Scientist: The target is a DUF1667 domain-containing protein from Atribacterota, possibly just one domain of it. The binder is an antibody Fv.

Target: MLKLSEAQSKESKQLICTSCPMGCSLRVEKDGEKIVVTGAKCKRGSQYAQDEMLNPKRTVTTTVVVMNGEIRRLPVRTKNPFPLRRISELIQFLSTIEAEAPVHVGQVIATNSLGEGVDIIATRTVLKRSK

Starting design: VH: QVQLQQSGPRLVRPSQTLSLTCAISGDPNPEDDYFYSWIRQSPSRGLEWLGRTSNSPDVPNKYAVSVESRITVNPDTSRNQFTLQLNSVTPEDTALYYCARDLTTKIGRSVFGYWGQGTLVTVSS VL: QSALTQPASVSGSPGQSITISCTGTSSDILAYDYVHWYQQHPDKAPKVLLYETSKRPSGVSSRFSGSKSGNTASLTISGLQAEDQADYHCQSLHLSRGTVFGGGTKLTVL

Predicted structure:
Amino acid sequence: MLKLSEAQSKESKQLICTSCPMGCSLRVEKDGEKIVVTGAKCKRGSQYAQDEMLNPKRTVTTTVVVMNGEIRRLPVRTKNPFPLRRISELIQFLSTIEAEAPVHVGQVIATNSLGEGVDIIATRTVLKRSK
Amino acid sequence: QVQLQQSGPRLVRPSQTLSLTCAISGDPNPEDDYFYSWIRQSPSRGLEWLGRTSNSPDVPNKYAVSVESRITVNPDTSRNQFTLQLNSVTPEDTALYYCARDLTTKIGRSVFGYWGQGTLVTVSS
Amino acid sequence: QSALTQPASVSGSPGQSITISCTGTSSDILAYDYVHWYQQHPDKAPKVLLYETSKRPSGVSSRFSGSKSGNTASLTISGLQAEDQADYHCQSLHLSRGTVFGGGTKLTVL
Repeated sequence: MLKLSEAQSKESKQLICTSCPMGCSLRVEKDGEKIVVTGAKCKRGSQYAQDEMLNPKRTVTTTVVVMNGEIRRLPVRTKNPFPLRRISELIQFLSTIEAEAPVHVGQVIATNSLGEGVDIIATRTVLKRSK
Repeated sequence: QVQLQQSGPRLVRPSQTLSLTCAISGDPNPEDDYFYSWIRQSPSRGLEWLGRTSNSPDVPNKYAVSVESRITVNPDTSRNQFTLQLNSVTPEDTALYYCARDLTTKIGRSVFGYWGQGTLVTVSS
Repeated sequence: QSALTQPASVSGSPGQSITISCTGTSSDILAYDYVHWYQQHPDKAPKVLLYETSKRPSGVSSRFSGSKSGNTASLTISGLQAEDQADYHCQSLHLSRGTVFGGGTKLTVL
């Protein structure tokens, strides 16, 4: 499920650069295919702003099926930020994953998801149910 | 040890429904839930996964896109069986049909660890 | 056709090592980390040989090993024996098609 709107051809965004301890305040504007960065004090700040505008990434949380567990769904998240543009594909991929209890918090459920170098990890321990 | 035994007709006429049954025996953990699949094999298409069911509550069935409008796979846990129904068959559905159960792993990946003996089904007038 | 490509046939002499490849389109294999391998002798059902790319079920000889690099998985059989003559199938998950198999590879032991 997308949480952001893509209604405009012209966008502007304020960012704090995290590439160095200076934390420069950046303004990034996109007008059609042009990207203009202001406030960058170095090349790293400009590259950071362009990457953020062109390929935004976020941590994604959801659940997957867990078989034989004390609960039926296992909470999971991406270990690292995952491209927003591919979130529908990620959800489709995760719908094909069924974990087997027991599962422990931090356990890797899938590696290198969709080839993006991002692992999926459990955020809760789910023990095997009593028979 | 887990064994899968198939039964069902070997000849089906075009436009009719192909129905097969798979009986499961010898499971050391009969109270656990598993995934069960139907897979077919032909010279022209090789192995082809058709669909999956589970005896786990709230886990929906899944079907291959190529047959999803015509297929139903149902568990019958009281008889330790599951079935395949494939509607409106054509000669293209002629194949060797297998049932399978997933091999249980810690991360629950779909691996077909146990296979039935196979049933060659011919669809012909 | 098939989303996973295998060579149609390979051959080797007893004692040699051989490798069977399974190559997907970039979106198939790269989307999913695992490939599974099945051995099928004539008139028999397939039997799982390797799962999760490289893991062997109980009872499978250590002569069988698997690996994956980029968009290609490999099954390697060392110390080739006559009973290894069979068909070999790879399996993975296609994002839009679901579970898919390769076309199969016939191994002949000379």

Where does the antibody sit?

Colleague: Its light chain meets a helix bearing Q92, F93 and T96, and its heavy chain meets loops bearing M67, N68, R72, E98 and R129. Target residues have no prefix, while antibody residues take H: or L: and are numbered sequentially along each chain. All structures and effects on binding here come from computational prediction, not measurement.

Scientist: What does H:G108R do?

Colleague: Predicted affinity is lower than for the starting design. This CDR-H3 glycine only grazes E98, and with arginine the complex has no reliable pose. There may be too little room for a long side chain.

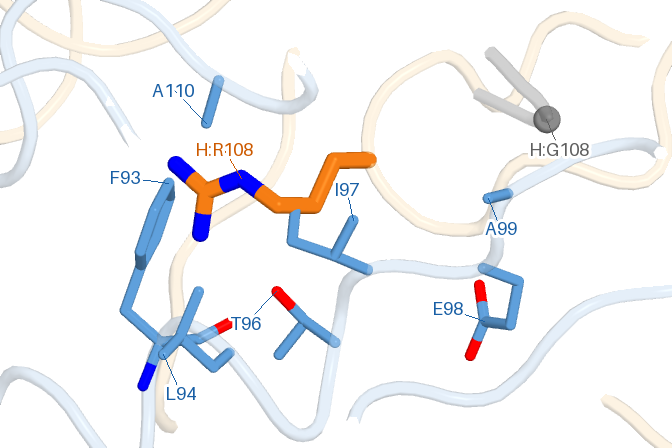
H:G108R is overlaid on the earlier pose near I97 and E98, with the old residue gray, the new one orange and target residues blue. Each close-up shows one of several predicted models, with close polar atoms joined by dashes; a bond that most other predictions lack is treated as absent in the text.

Scientist: And L:L95G, in CDR-L3?

Colleague: That mutant is expected to be a weaker binder. The leucine rests against Q92 and F93, and its backbone hydrogen-bonds to Q92. Glycine gives no dependable pose, perhaps because that packing helps seat the loop.

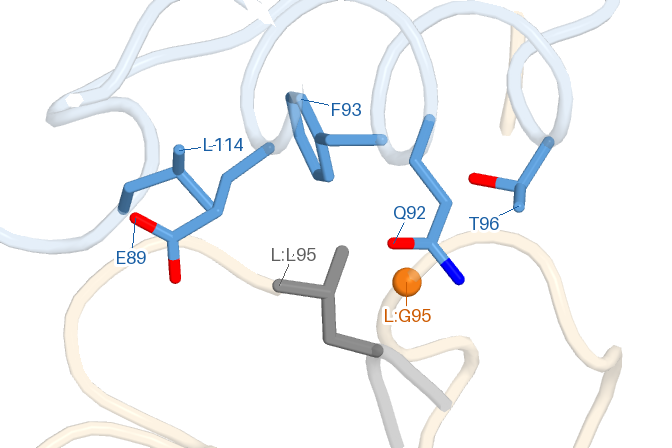
L:L95G is overlaid on the earlier pose beside Q92, F93 and L114.

Scientist: How about H:V59L, in CDR-H2?

Colleague: Predicted affinity is much higher, making this the running best. Valine hardly reaches V65 and M67, whereas leucine, one carbon longer, packs against M67 and R72. Its reach probably suits the methionine and the nonpolar stem of the arginine. H:D33 also gains contact with N68 and a salt bridge to R72.

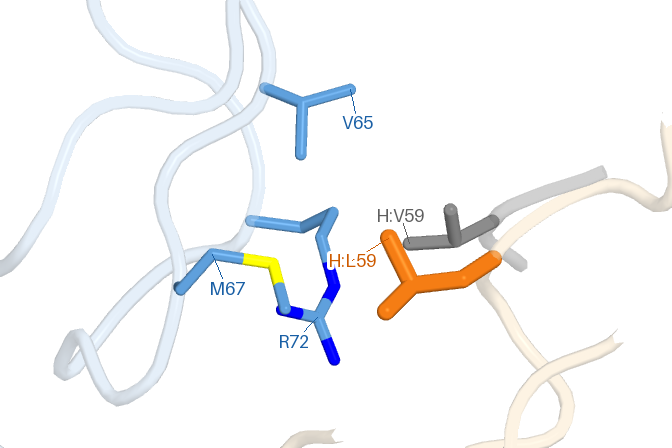
H:V59L is shown with V65, M67 and R72.

Scientist: What happens with H:D32W, in CDR-H1?

Colleague: It lowers predicted affinity. Aspartate touches N68 and forms a salt bridge with K131. Tryptophan spreads across N68, K128, R129 and K131 but has no charge, and neighbouring H:D33 loses contacts with M67 and N68. The wider coverage apparently fails to repay those losses.

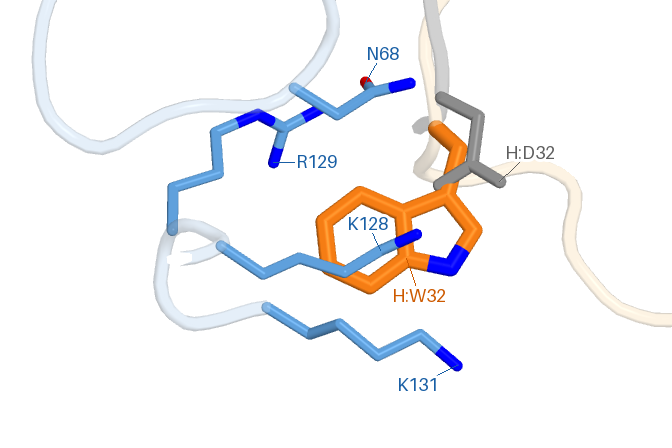
H:D32W is shown with N68, K128, R129 and K131.

Scientist: And H:L59W?

Colleague: A much weaker binder is expected. Tryptophan lies against V65 instead of M67 and R72, and H:D33 again loses contacts with M67 and N68. Despite gains elsewhere, the ring seems too bulky for the place leucine fills.

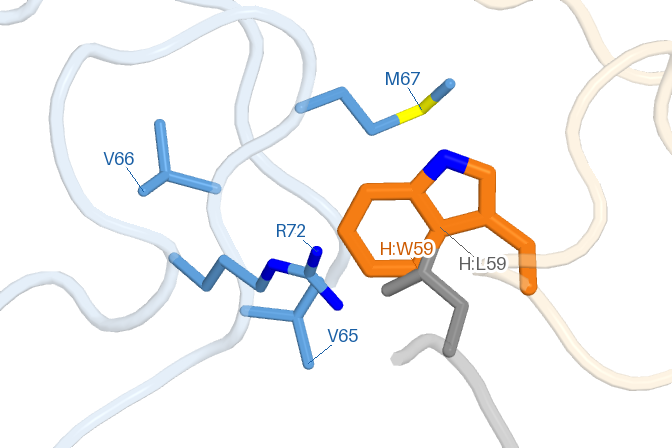
H:L59W is shown with V65, M67 and R72.

Scientist: What about L:L95H?

Colleague: Predicted affinity is lower. Histidine packs against F93 and L114 and hydrogen-bonds to E89, but gives up leucine's packing and backbone hydrogen bond with Q92. That looks like a poor exchange.

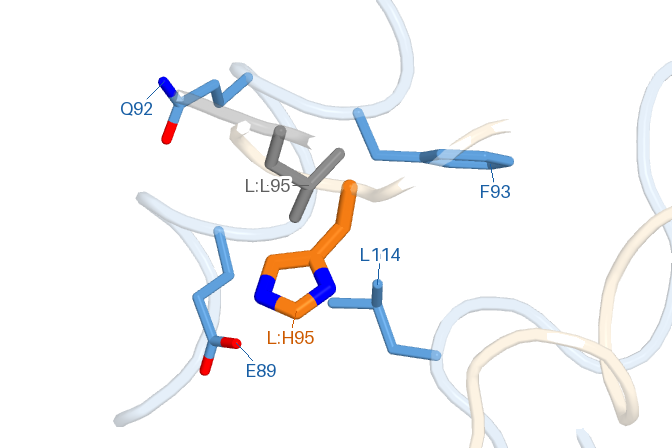
L:L95H is shown with E89, Q92, F93 and L114.

Scientist: How does H:N29Y fare, in CDR-H1?

Colleague: It is expected to be a weaker binder. Neither residue makes lasting contact with the target, and H:G108 even gains a backbone hydrogen bond with E98, so the contacts don't explain the result.

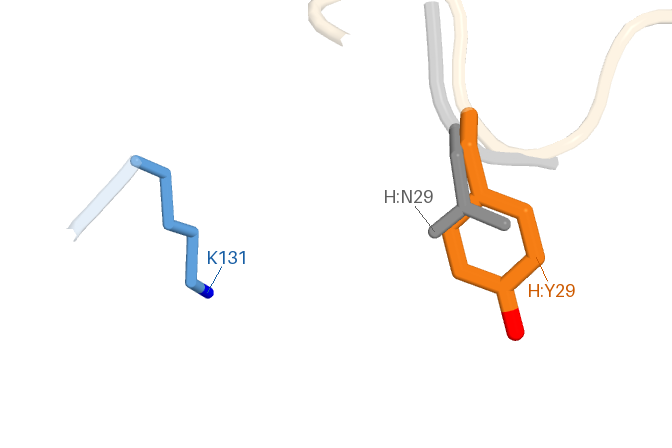
H:N29Y is shown with K131.

Scientist: And L:L30G, in CDR-L1?

Colleague: Predicted affinity is higher, so this mutation joins H:V59L in the running best. Leucine has no stable contact, but with glycine the pose shifts and its backbone hydrogen-bonds to that of G115. L:A31 gains packing and a backbone hydrogen bond with L114, and L:Y32 hydrogen-bonds to T96, though some packing is lost elsewhere. Glycine's flexibility may let the loop settle against the target's backbone.

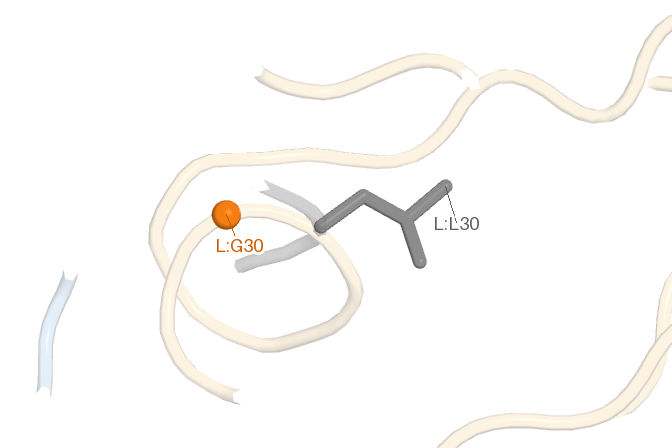
L:L30G is shown with the earlier binder overlaid on the new pose and no target residue near enough to draw.

Scientist: What does H:D33G do, in CDR-H1?

Colleague: Predicted affinity is far lower. This aspartate packs against M67 and N68, hydrogen-bonds with N68, and forms salt bridges to R72 and R129. With glycine there is no trustworthy pose, suggesting that the acidic side chain anchors the loop.

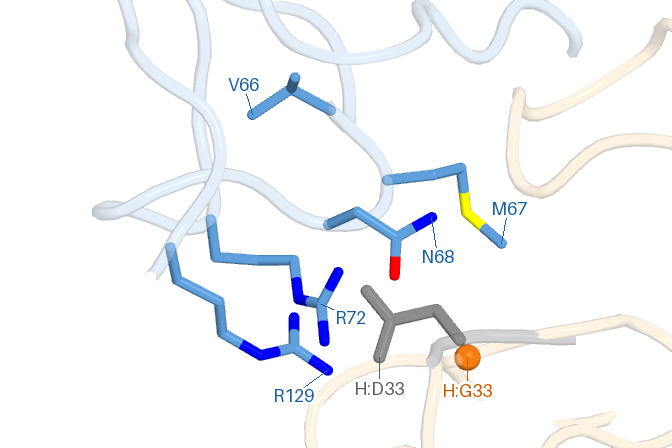
H:D33G is overlaid on the earlier pose near M67, N68, R72 and R129.

Scientist: How about L:Y32R, in CDR-L1?

Colleague: Predicted affinity is about the same, and the running best keeps tyrosine. Tyrosine lies against F93, T96 and I97 and hydrogen-bonds to T96. Arginine retains the F93 packing and the T96 hydrogen bond, which may be what matters most here.

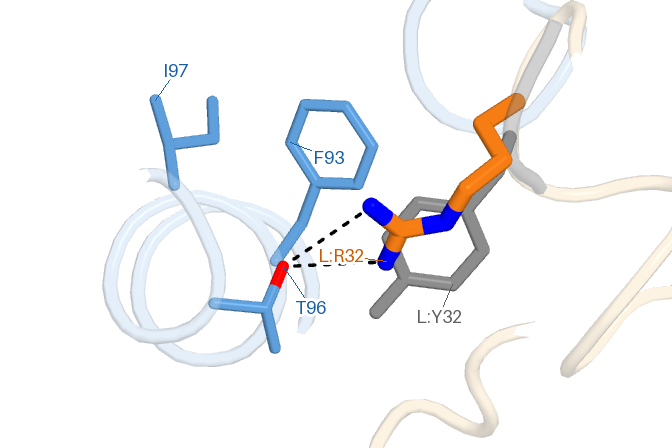
L:Y32R is shown with F93, T96 and I97.

Scientist: And L:L95K?

Colleague: That is expected to be a far weaker binder. In the running best, leucine packs against F93 and L114 and keeps its backbone bond to Q92. Lysine loses these contacts, and L:Y32 lets go of T96. A salt bridge to E89 forms, but the nearby positive charge of R86 may offset it.

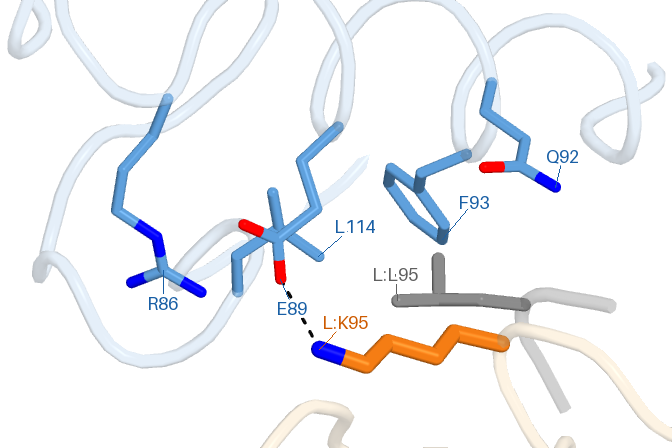
L:L95K is shown with R86, E89, F93 and L114.

Scientist: What about H:Y34I, in CDR-H1?

Colleague: Predicted affinity is essentially unchanged, so the mutation is not carried forward. Tyrosine only brushes M67 and isoleucine makes no consistent contact, which fits a position at the margin of the interface.

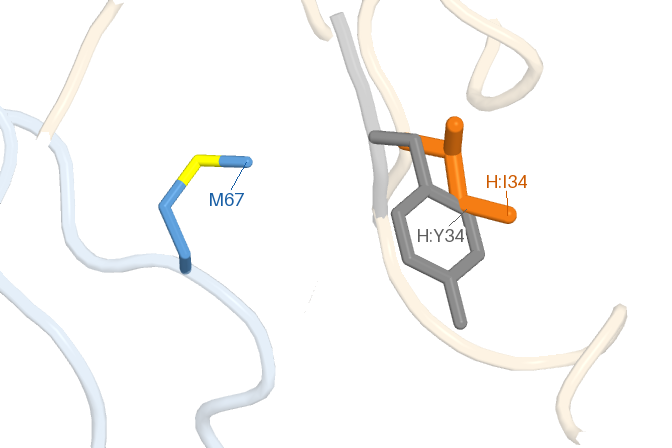
H:Y34I is shown with M67.

Scientist: What happens with L:Y32Q?

Colleague: A weaker binder is expected. Glutamine just skims F93 and loses tyrosine's contacts with T96 and I97. It is shorter than tyrosine or arginine, so it may be unable to pack and hydrogen-bond at once.

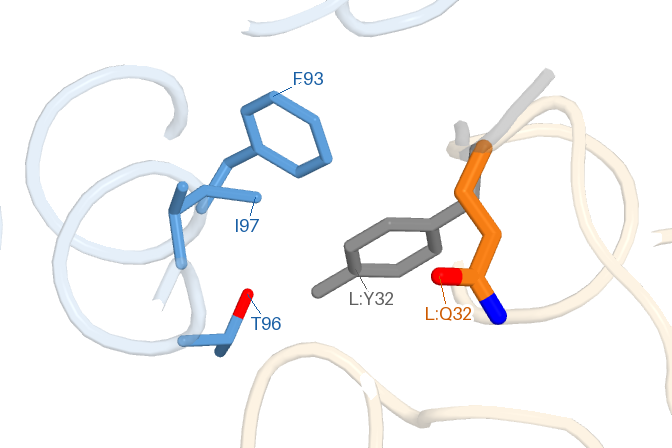
L:Y32Q is shown with F93, T96 and I97.

Scientist: And H:D32Q?

Colleague: Predicted affinity is lower. Aspartate rests against N68, while glutamine only grazes N68, K128 and R129. Like tryptophan, it removes a negative charge near basic residues. That may matter, although this aspartate has no salt bridge in the running best.

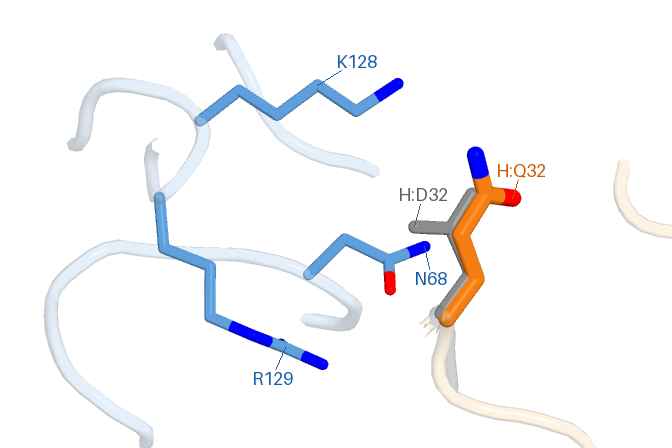
H:D32Q is shown with N68, K128 and R129.

Scientist: How does L:L95Q fare?

Colleague: Its predicted affinity is much lower. Glutamine keeps leucine's contact with L114 but loses F93 and the backbone bond to Q92, and L:Y32 again parts from T96. A polar amide seems a poor match for this hydrophobic patch.

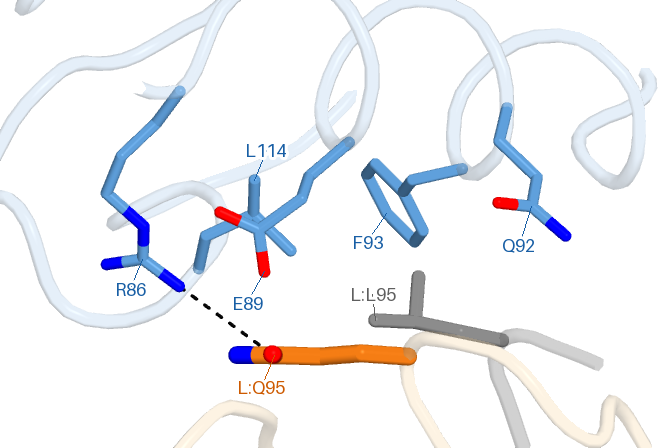
L:L95Q is shown with Q92, F93 and L114.

Scientist: Which design is best overall?

Colleague: H:V59L + L:L30G, which has a confidently modelled interface and is expected to be a much stronger binder than the start.

Final design: VH: QVQLQQSGPRLVRPSQTLSLTCAISGDPNPEDDYFYSWIRQSPSRGLEWLGRTSNSPDLPNKYAVSVESRITVNPDTSRNQFTLQLNSVTPEDTALYYCARDLTTKIGRSVFGYWGQGTLVTVSS VL: QSALTQPASVSGSPGQSITISCTGTSSDIGAYDYVHWYQQHPDKAPKVLLYETSKRPSGVSSRFSGSKSGNTASLTISGLQAEDQADYHCQSLHLSRGTVFGGGTKLTVL

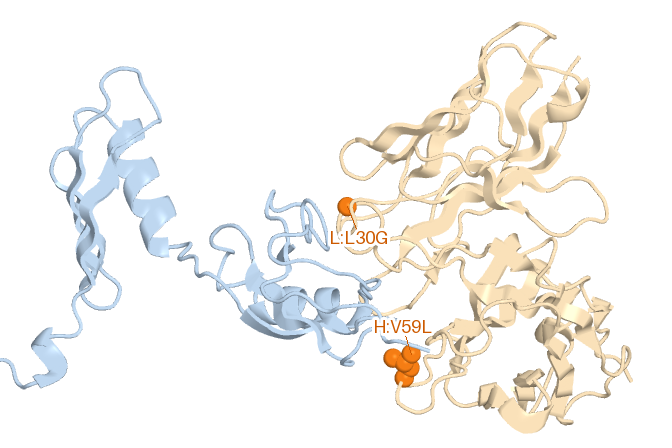
The final complex shows the target in pale blue, the binder in pale orange and the mutated positions as orange spheres.

Scientist: So what does this target want from a binder?

Colleague: On the heavy chain, the predictions favor aspartate at H:33 to engage N68, R72 and R129, another aspartate at H:32, and a medium-sized hydrophobic residue, leucine, at H:59 against M67 and R72. Salt bridges from H:R52 to E98 and H:D58 to R72 also appear, though no mutant tests them.

On the light chain, they favor leucine at L:95 against F93 and L114, and glycine at L:30 for backbone pairing with the target loop at L114 and G115. Tyrosine or arginine suits L:32, reaching both F93 and T96.

They argue against tryptophan at H:59, arginine at H:108, tyrosine at H:29, glutamine at L:32, losing either CDR-H1 aspartate at H:32 or H:33, and placing glycine or a polar or charged side chain at L:95.